# Reading a nanobody interface, change by change

The target is a DNA-binding protein with a helix-turn-helix domain, and the sequence shown may be just one domain of it.

Target sequence: MLKTKSIQVCTVADVLVKTRGNQLQAAKILGIHRGSLFNWIKAGIEKEKLVRVEIHGDFEEKLTVINH

The binder is a 121-residue nanobody, with three binding loops (CDR1, CDR2 and CDR3) on a supporting framework.

Starting design: QVQLQESGGGLVQPGGSLRLSCAASGRLSSDYITSWFRQAPGKEREFVAVAIWSEGETFYADSVQGRFTVSRDDAKNTVYLQMNSLKPEDTAVYYCAIIVPRPRGPNLEYWGQGTQVTVSA

Predicted complex (target, then binder):
Amino acid sequence: MLKTKSIQVCTVADVLVKTRGNQLQAAKILGIHRGSLFNWIKAGIEKEKLVRVEIHGDFEEKLTVINH
Amino acid sequence: QVQLQESGGGLVQPGGSLRLSCAASGRLSSDYITSWFRQAPGKEREFVAVAIWSEGETFYADSVQGRFTVSRDDAKNTVYLQMNSLKPEDTAVYYCAIIVPRPRGPNLEYWGQGTQVTVSA
């Protein structure tokens, strides 16, 4: 039986705000290599990287970069 | 390779409506993801809307929620952005993008050249 689930979208830039700029932590939350994150920030495109946020119950989030 | 062409931009008064089109050169598969971004002069390109068609999911930036709607016409291989209750701050070049998922490696991403929307009294 599936628990309550909701879906939202944010950007990689929003995740960086959540981690107060901690790129290693942000990369872990996003499930990506931190080198990819560094390159996006260097190119100034982190606001264009869309993140699908899947929330299960109150405590569990799954984040996936849509245009990785 | 997919080529995208936006159209439907123009000059409109505040409170008016426009419907932007994004025509694709090839078939738009149901597993493609379409998105809209915009860029005002002197500002960074910002997210407007995304449709994850395979999941039936659409999402909008807070600034356009309730005013803009994404749709598509499979027969015409075209995605639309319906923009209602337009405001001067909606003035920008609007871009459509298509994300083609791949089983391995990064997804492919294609962008149009943009269409100008100007909201002015």

Numbering runs sequentially along each chain and follows no antibody scheme. The site on the target comprises Ile7, Val9, Leu50 and Arg52 in strands, helical Lys47 and Glu48, and Lys49, Ile66, Asn67 and His68 in loops. All structures and binding effects here are computed, not measured.

Each variant changes the binder and is compared with the working design, the best one so far, which is replaced only when a variant outranks it.

## Variant 1

What follows from changing isoleucine 52 to glutamine and phenylalanine 59 to leucine, both in CDR2? Ile52 grazes the target's Arg52 and Ile66, while Phe59 rests on its Ile7, Gln8 and Val9.

Result: The variant underperforms in silico, and no reliable binding arrangement emerges. Either change, or their combination, could be responsible.

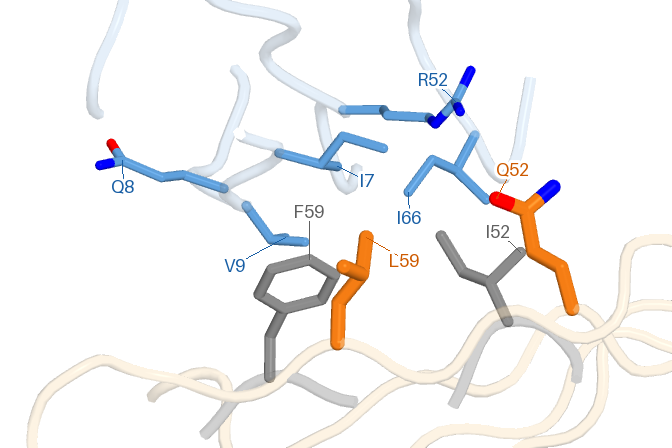
Phenylalanine 59 to leucine and isoleucine 52 to glutamine near target Ile7, Val9, Arg52 and Ile66, with old side chains gray, new ones orange and target residues blue. Here and below, any dashes link polar atoms that lie close in one sampled model; the text goes by what most predictions agree on, which may be fewer bonds.

## Variant 2

How does threonine 58 to isoleucine fare with glutamate 109 to histidine? Thr58 in CDR2 has no consistent target contact, and Glu109 in CDR3 hydrogen-bonds to the target's Asn67.

Result: The ranking is essentially unchanged. Ile58 also stays clear of the target, His109 leans against Asn67, and binder Asn107 loses its backbone hydrogen bond with target His68. The new packing may offset the lost bonds.

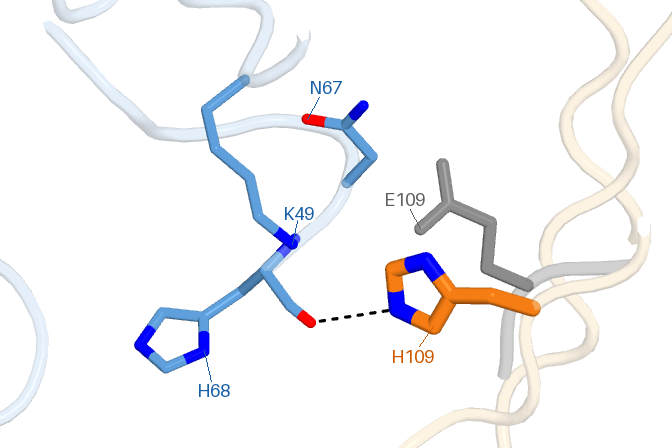
Glutamate 109 to histidine near target Lys49, Asn67 and His68.

## Variant 3

Val50 in CDR2 touches the target's Val9 and Leu50, and Phe59 covers its Ile7 to Val9. What do valine 50 to isoleucine and phenylalanine 59 to tyrosine do?

Result: Computed binding goes down, and the binder's placement becomes uncertain. Both changes add bulk against a largely nonpolar patch, so crowding is plausible.

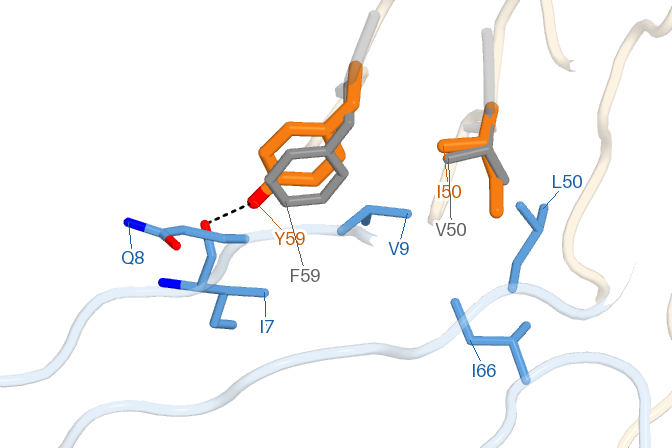
Phenylalanine 59 to tyrosine and valine 50 to isoleucine near target Ile7, Val9 and Leu50.

## Variant 4

What about phenylalanine 59 to tryptophan with isoleucine 99 to leucine? Phe59 lies on the target's Ile7 to Val9, and Ile99 in CDR3 on its Ile66 and Asn67.

Result: This pair ranks lower and yields no trustworthy complex. Tryptophan may be too large, although the altered branching at 99 could also matter.

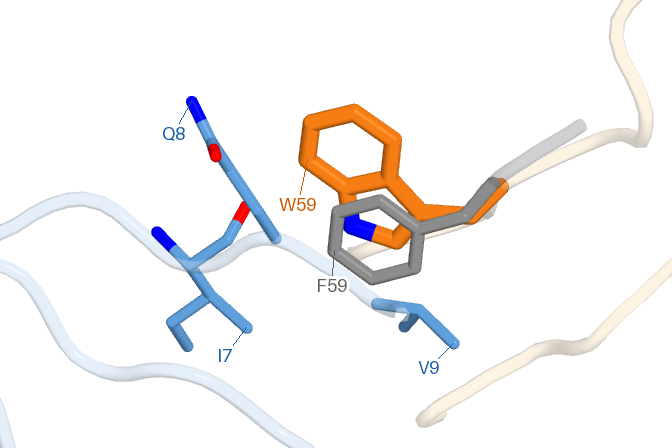
Phenylalanine 59 to tryptophan near target Ile7, Gln8 and Val9.

## Variant 5

Ser35 in CDR1 only brushes the target's Leu50, as Ile52 does its Arg52 and Ile66. How do serine 35 to leucine and isoleucine 52 to aspartate perform?

Result: They underperform in silico, leaving the docking unresolved. Leucine may not fit in the serine's space, and aspartate may pay a price for shedding water beside Ile66, despite the nearby arginine.

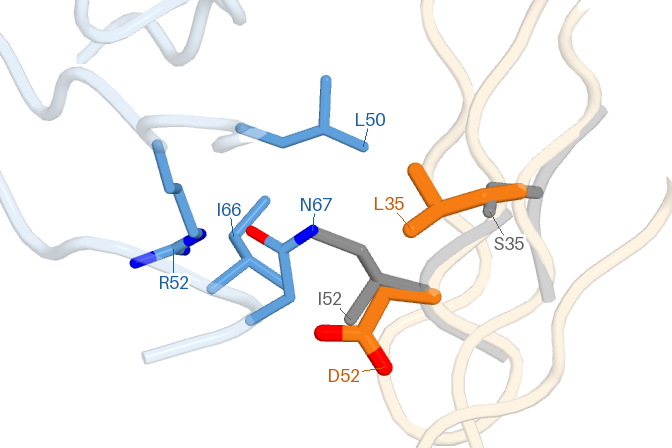
Isoleucine 52 to aspartate and serine 35 to leucine, overlaid on the earlier design's pose near target Leu50, Arg52 and Ile66.

## Variant 6

What does isoleucine 52 to glutamine do alone? The isoleucine sits at the fringe of the target's Arg52 and Ile66.

Result: The variant ranks lower, with no dependable placement. In the starting design, this change is enough to cause a setback, which such light original contacts do not explain.

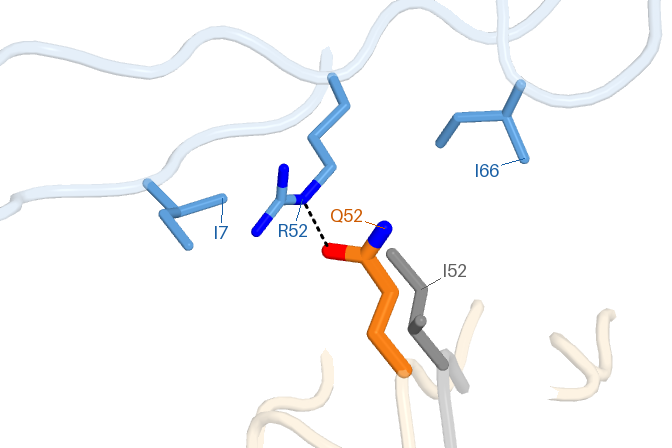
Isoleucine 52 to glutamine near target Ile7, Arg52 and Ile66.

## Variant 7

How does CDR3 respond to isoleucine 99 to methionine and asparagine 107 to leucine? Ile99 contacts the target's Ile66 and Asn67. Asn107 hydrogen-bonds to the backbone of Ile66 and, through its own backbone, to that of His68.

Result: Computed binding holds level. Both new side chains lie against Asn67, and both links to Ile66 disappear. The His68 bond survives, as a bond between backbones can, and the added packing may make up for the losses.

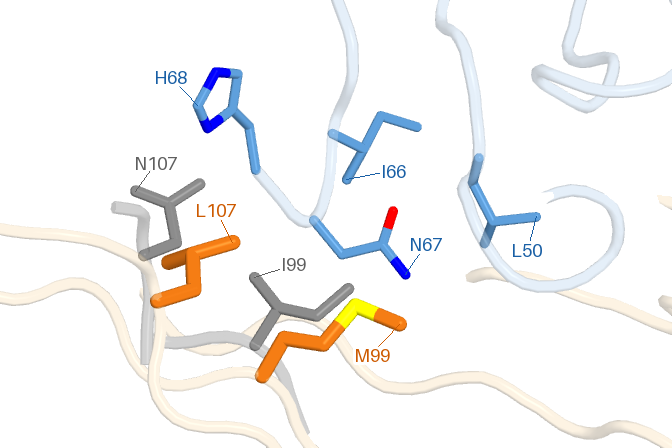
Asparagine 107 to leucine and isoleucine 99 to methionine near target Ile66, Asn67 and His68.

## Variant 8

What comes of valine 50 to alanine plus glutamate 109 to histidine? Val50 meets the target's Val9 and Leu50, and Glu109 bonds to its Asn67.

Result: The pair ranks lower, and its position on the target is unclear. Since His109 is tolerated in variant 2, suspicion falls on alanine, which may leave a gap in the nonpolar contact.

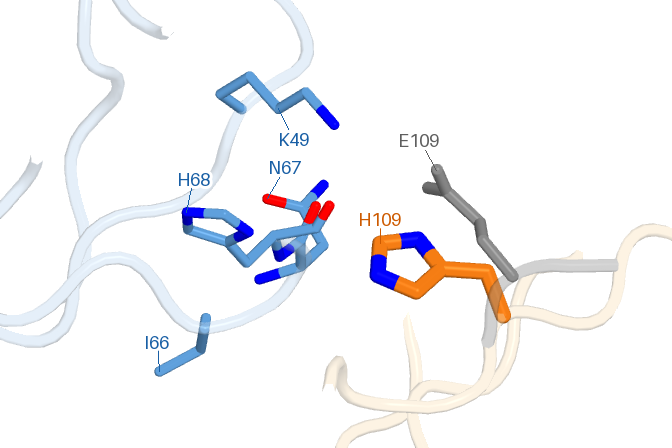
Glutamate 109 to histidine near target Lys49, Asn67 and His68.

## Variant 9

Ile33 in CDR1 presses against the target's Ile66, and Glu109 hydrogen-bonds to its Asn67. What happens with isoleucine 33 to asparagine and glutamate 109 to glycine?

Result: Computed binding goes down, with no convincing fit. Asparagine offers Ile66 less nonpolar surface, while glycine removes a bonding side chain and may loosen CDR3. Their effects cannot be separated.

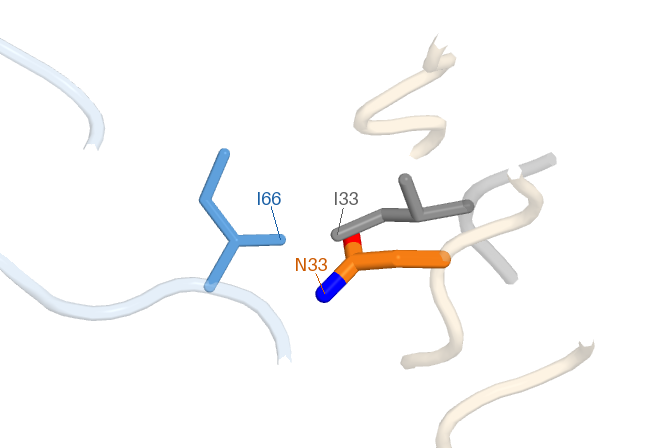
Isoleucine 33 to asparagine near target Ile66.

## Variant 10

How do proline 101 to arginine and glutamate 109 to histidine fare together? Pro101 in CDR3 makes no lasting target contact, whereas Glu109 bonds to the target's Asn67.

Result: This variant outperforms in silico and becomes the working design, carrying both changes forward. His109 hydrogen-bonds to the backbone of target His68, while binder Asn107 loses its own bond there. Framework Trp111 gains contact with target Glu48.

Arg101 has no steady partner, but replacing a rigid proline may let the loop settle differently. Neither change can take sole credit.

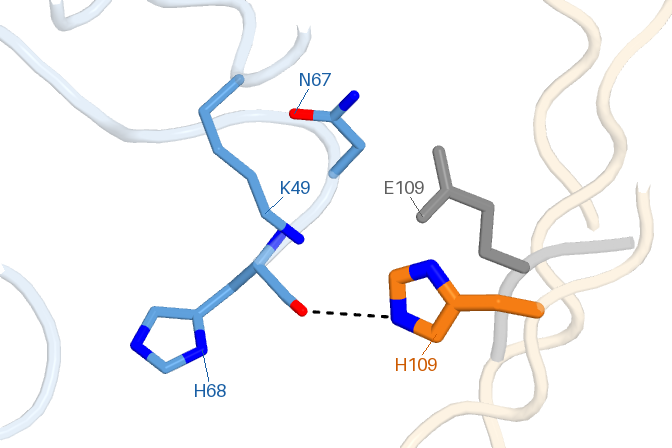
Glutamate 109 to histidine near target Lys49, Asn67 and His68.

## Variant 11

What is the effect of serine 35 to glutamate with valine 50 to leucine? Ser35 skims the target's Leu50, and Val50 sits against it.

Result: Computed binding goes down sharply, and no credible complex forms. A charge beside nonpolar Leu50 could be costly, and two larger side chains may crowd the same spot.

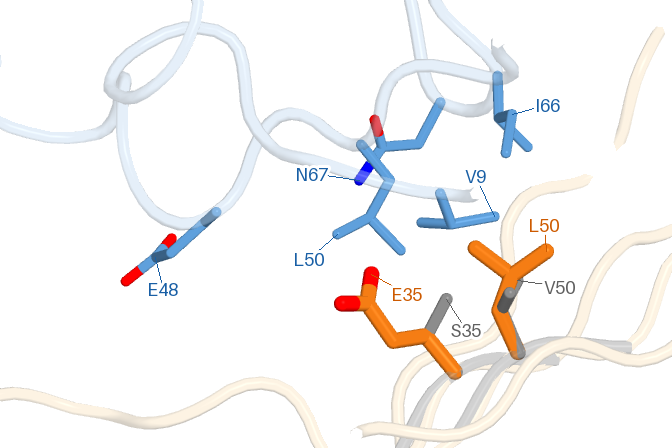
Valine 50 to leucine and serine 35 to glutamate, overlaid on the earlier design's pose near target Val9, Leu50 and Ile66.

## Variant 12

Ile33 still rests on the target's Ile66. What does isoleucine 33 to glutamate do?

Result: It underperforms in silico. Glu33 keeps touching Ile66, and binder Arg101 gains a hydrogen bond to that residue's backbone, but framework Glu44 loses contact with target Lys47. A charged group probably suits Ile66 less well than a hydrocarbon, and the new bond does not rescue the design.

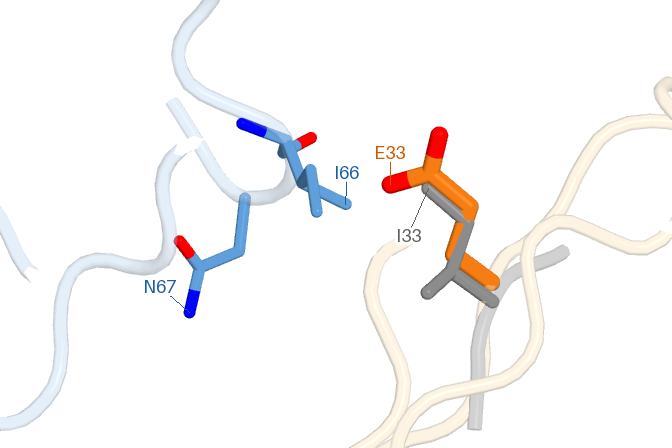
Isoleucine 33 to glutamate near target Ile66 and Asn67.

## Variant 13

In the working design, Phe59 contacts the target's Ile7 and Val9. How does phenylalanine 59 to leucine perform alone?

Result: Computed binding goes up, and Leu59 joins the working design. It keeps both partners, and binder Glu57 now lies against target Arg52 in addition to forming a salt bridge with it. The smaller nonpolar side chain may let CDR2 sit closer. Its poor showing in variant 1 could reflect the accompanying Gln52, which also ranks lower alone in that setting.

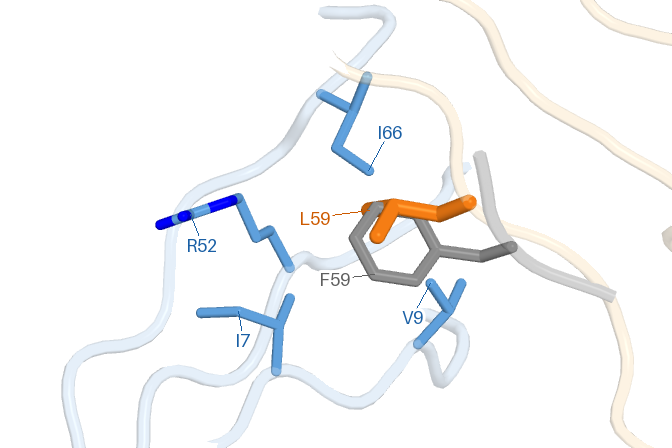
Phenylalanine 59 to leucine near target Ile7, Val9 and Arg52.

## Variant 14

What follows from serine 35 to leucine and glutamate 57 to tyrosine? Ser35 lightly touches the target's Leu50, and Glu57 in CDR2 lies along its Arg52, pairing with the positive charge.

Result: The variant ranks much lower and cannot be placed reliably. Neutral tyrosine cannot preserve the salt bridge, and leucine may overfill position 35.

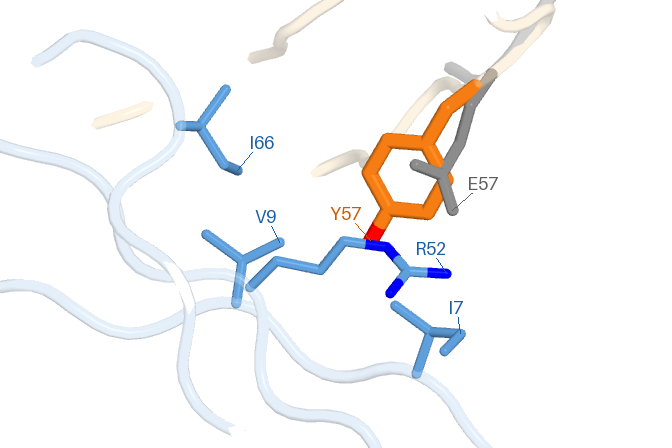
Glutamate 57 to tyrosine, overlaid on the earlier design's pose near target Ile7 and Arg52.

## Variant 15

Pro103 in CDR3 has no regular partner on the target. What does proline 103 to glutamate do?

Result: The ranking stays about the same, so the change is not kept. Glu103 finds no partner either, and probably remains in water, where a charge costs little.

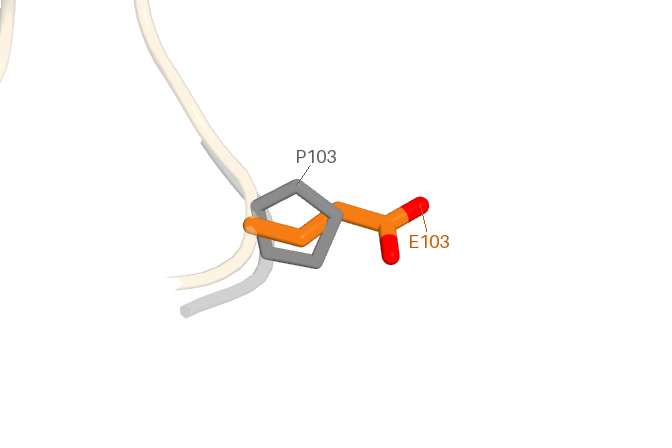
Proline 103 to glutamate, with no target residue close enough to draw.

## Variant 16

How does serine 35 to threonine fare alongside glutamate 57 to tyrosine? Ser35 is at the edge of the target's Leu50, and Glu57 forms the salt bridge with its Arg52.

Result: The pair underperforms badly in silico, again without a settled arrangement. A large drop with even this modest change at 35 points toward the lost salt bridge, although neither position is tested alone.

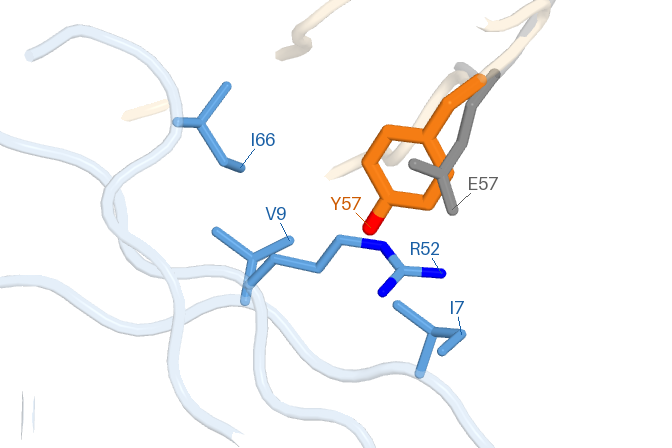
Glutamate 57 to tyrosine, overlaid on the earlier design's pose near target Ile7 and Arg52.

## Variant 17

Ile52 now sits against the target's Ile66, and Leu59 against its Ile7 and Val9. What happens with isoleucine 52 to valine and leucine 59 to phenylalanine?

Result: The variant ranks lower. The shorter Val52 hardly reaches Ile66. Phe59 keeps leucine's partners, but binder Glu57 no longer packs against target Arg52. This mirrors variant 13 and supports leucine at 59, though valine may share the blame.

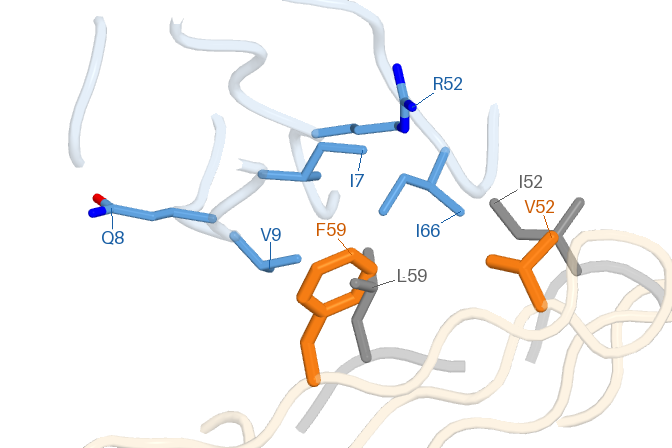
Leucine 59 to phenylalanine and isoleucine 52 to valine near target Ile7, Val9, Arg52 and Ile66.

## Variant 18

What do isoleucine 52 to glutamine and isoleucine 99 to valine do together? In the working design, Ile52 contacts the target's Ile66 and Ile99 its Asn67.

Result: Computed binding goes up substantially, and both changes enter the working design. Gln52 and Val99 keep the same partners, so the contacts do not explain the gain. Glutamine ranks lower in variants 1 and 6, which suggests that its effect depends on Val99 or the changes adopted since. Valine might instead supply the whole benefit.

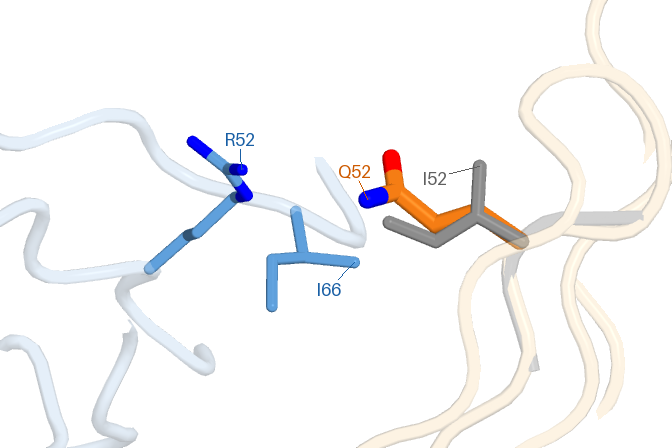
Isoleucine 52 to glutamine near target Arg52 and Ile66.

## Variant 19

How do leucine 59 to proline and histidine 109 to tyrosine perform? Leu59 covers the target's Ile7 and Val9, and His109 bonds to the backbone of its His68.

Result: They rank far lower, leaving the binder's position in doubt. Proline may distort the backbone at 59, and the longer tyrosine may be unable to reproduce histidine's bond.

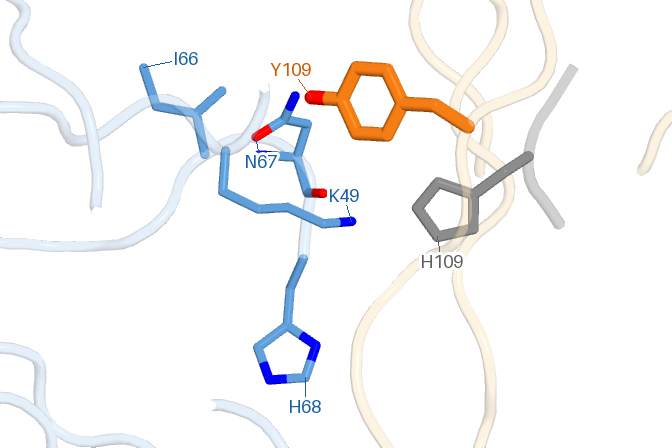
Leucine 59 to proline and histidine 109 to tyrosine, in a view of position 109 overlaid on the earlier design's pose near target Asn67 and His68.

## The best design

Variant 18 is the best overall. It ranks far above the start and has a confidently predicted interface. Its new residues are Gln52, Leu59, Val99, Arg101 and His109.

Final sequence: QVQLQESGGGLVQPGGSLRLSCAASGRLSSDYITSWFRQAPGKEREFVAVAQWSEGETLYADSVQGRFTVSRDDAKNTVYLQMNSLKPEDTAVYYCAIVVRRPRGPNLHYWGQGTQVTVSA

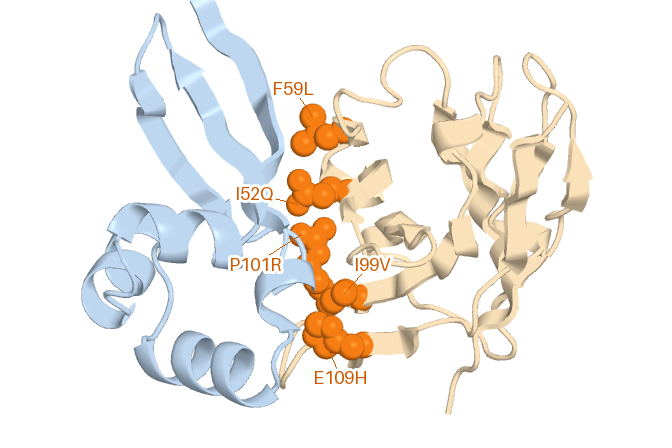
The final complex, with the target pale blue, the binder pale orange and the side chains that differ from the start as orange spheres.

## What this target wants from a binder

The predictions favor well-fitted nonpolar side chains over the target's Ile7, Val9, Leu50 and Ile66. The binder supplies Ile33 against Ile66, Val50 against Leu50 and Ile66, and framework Phe37 and Phe47 around Leu50. Leu59 covers Ile7 and Val9 and is preferred to phenylalanine. Gln52 on Ile66 and the compact Val99 on Asn67 are favored as a pair, in the presence of the other adopted changes.

Polar partners complete the modelled interface. Binder Glu57 pairs with target Arg52, and framework Arg45 pairs with target Glu48, which binder Trp111 also touches. His109 bonds to the backbone of target His68 and is favored together with Arg101. Binder position 103 appears to tolerate a charge.

The predictions argue against glutamate at binder position 33. Less firmly, because these changes come in pairs, they discourage enlarging Ser35, resizing Val50, removing the negative charge at 57, and placing a larger ring or proline at 59. They also favor retesting a change once its surroundings differ, since Gln52 ranks lower in the starting design yet belongs to the best one.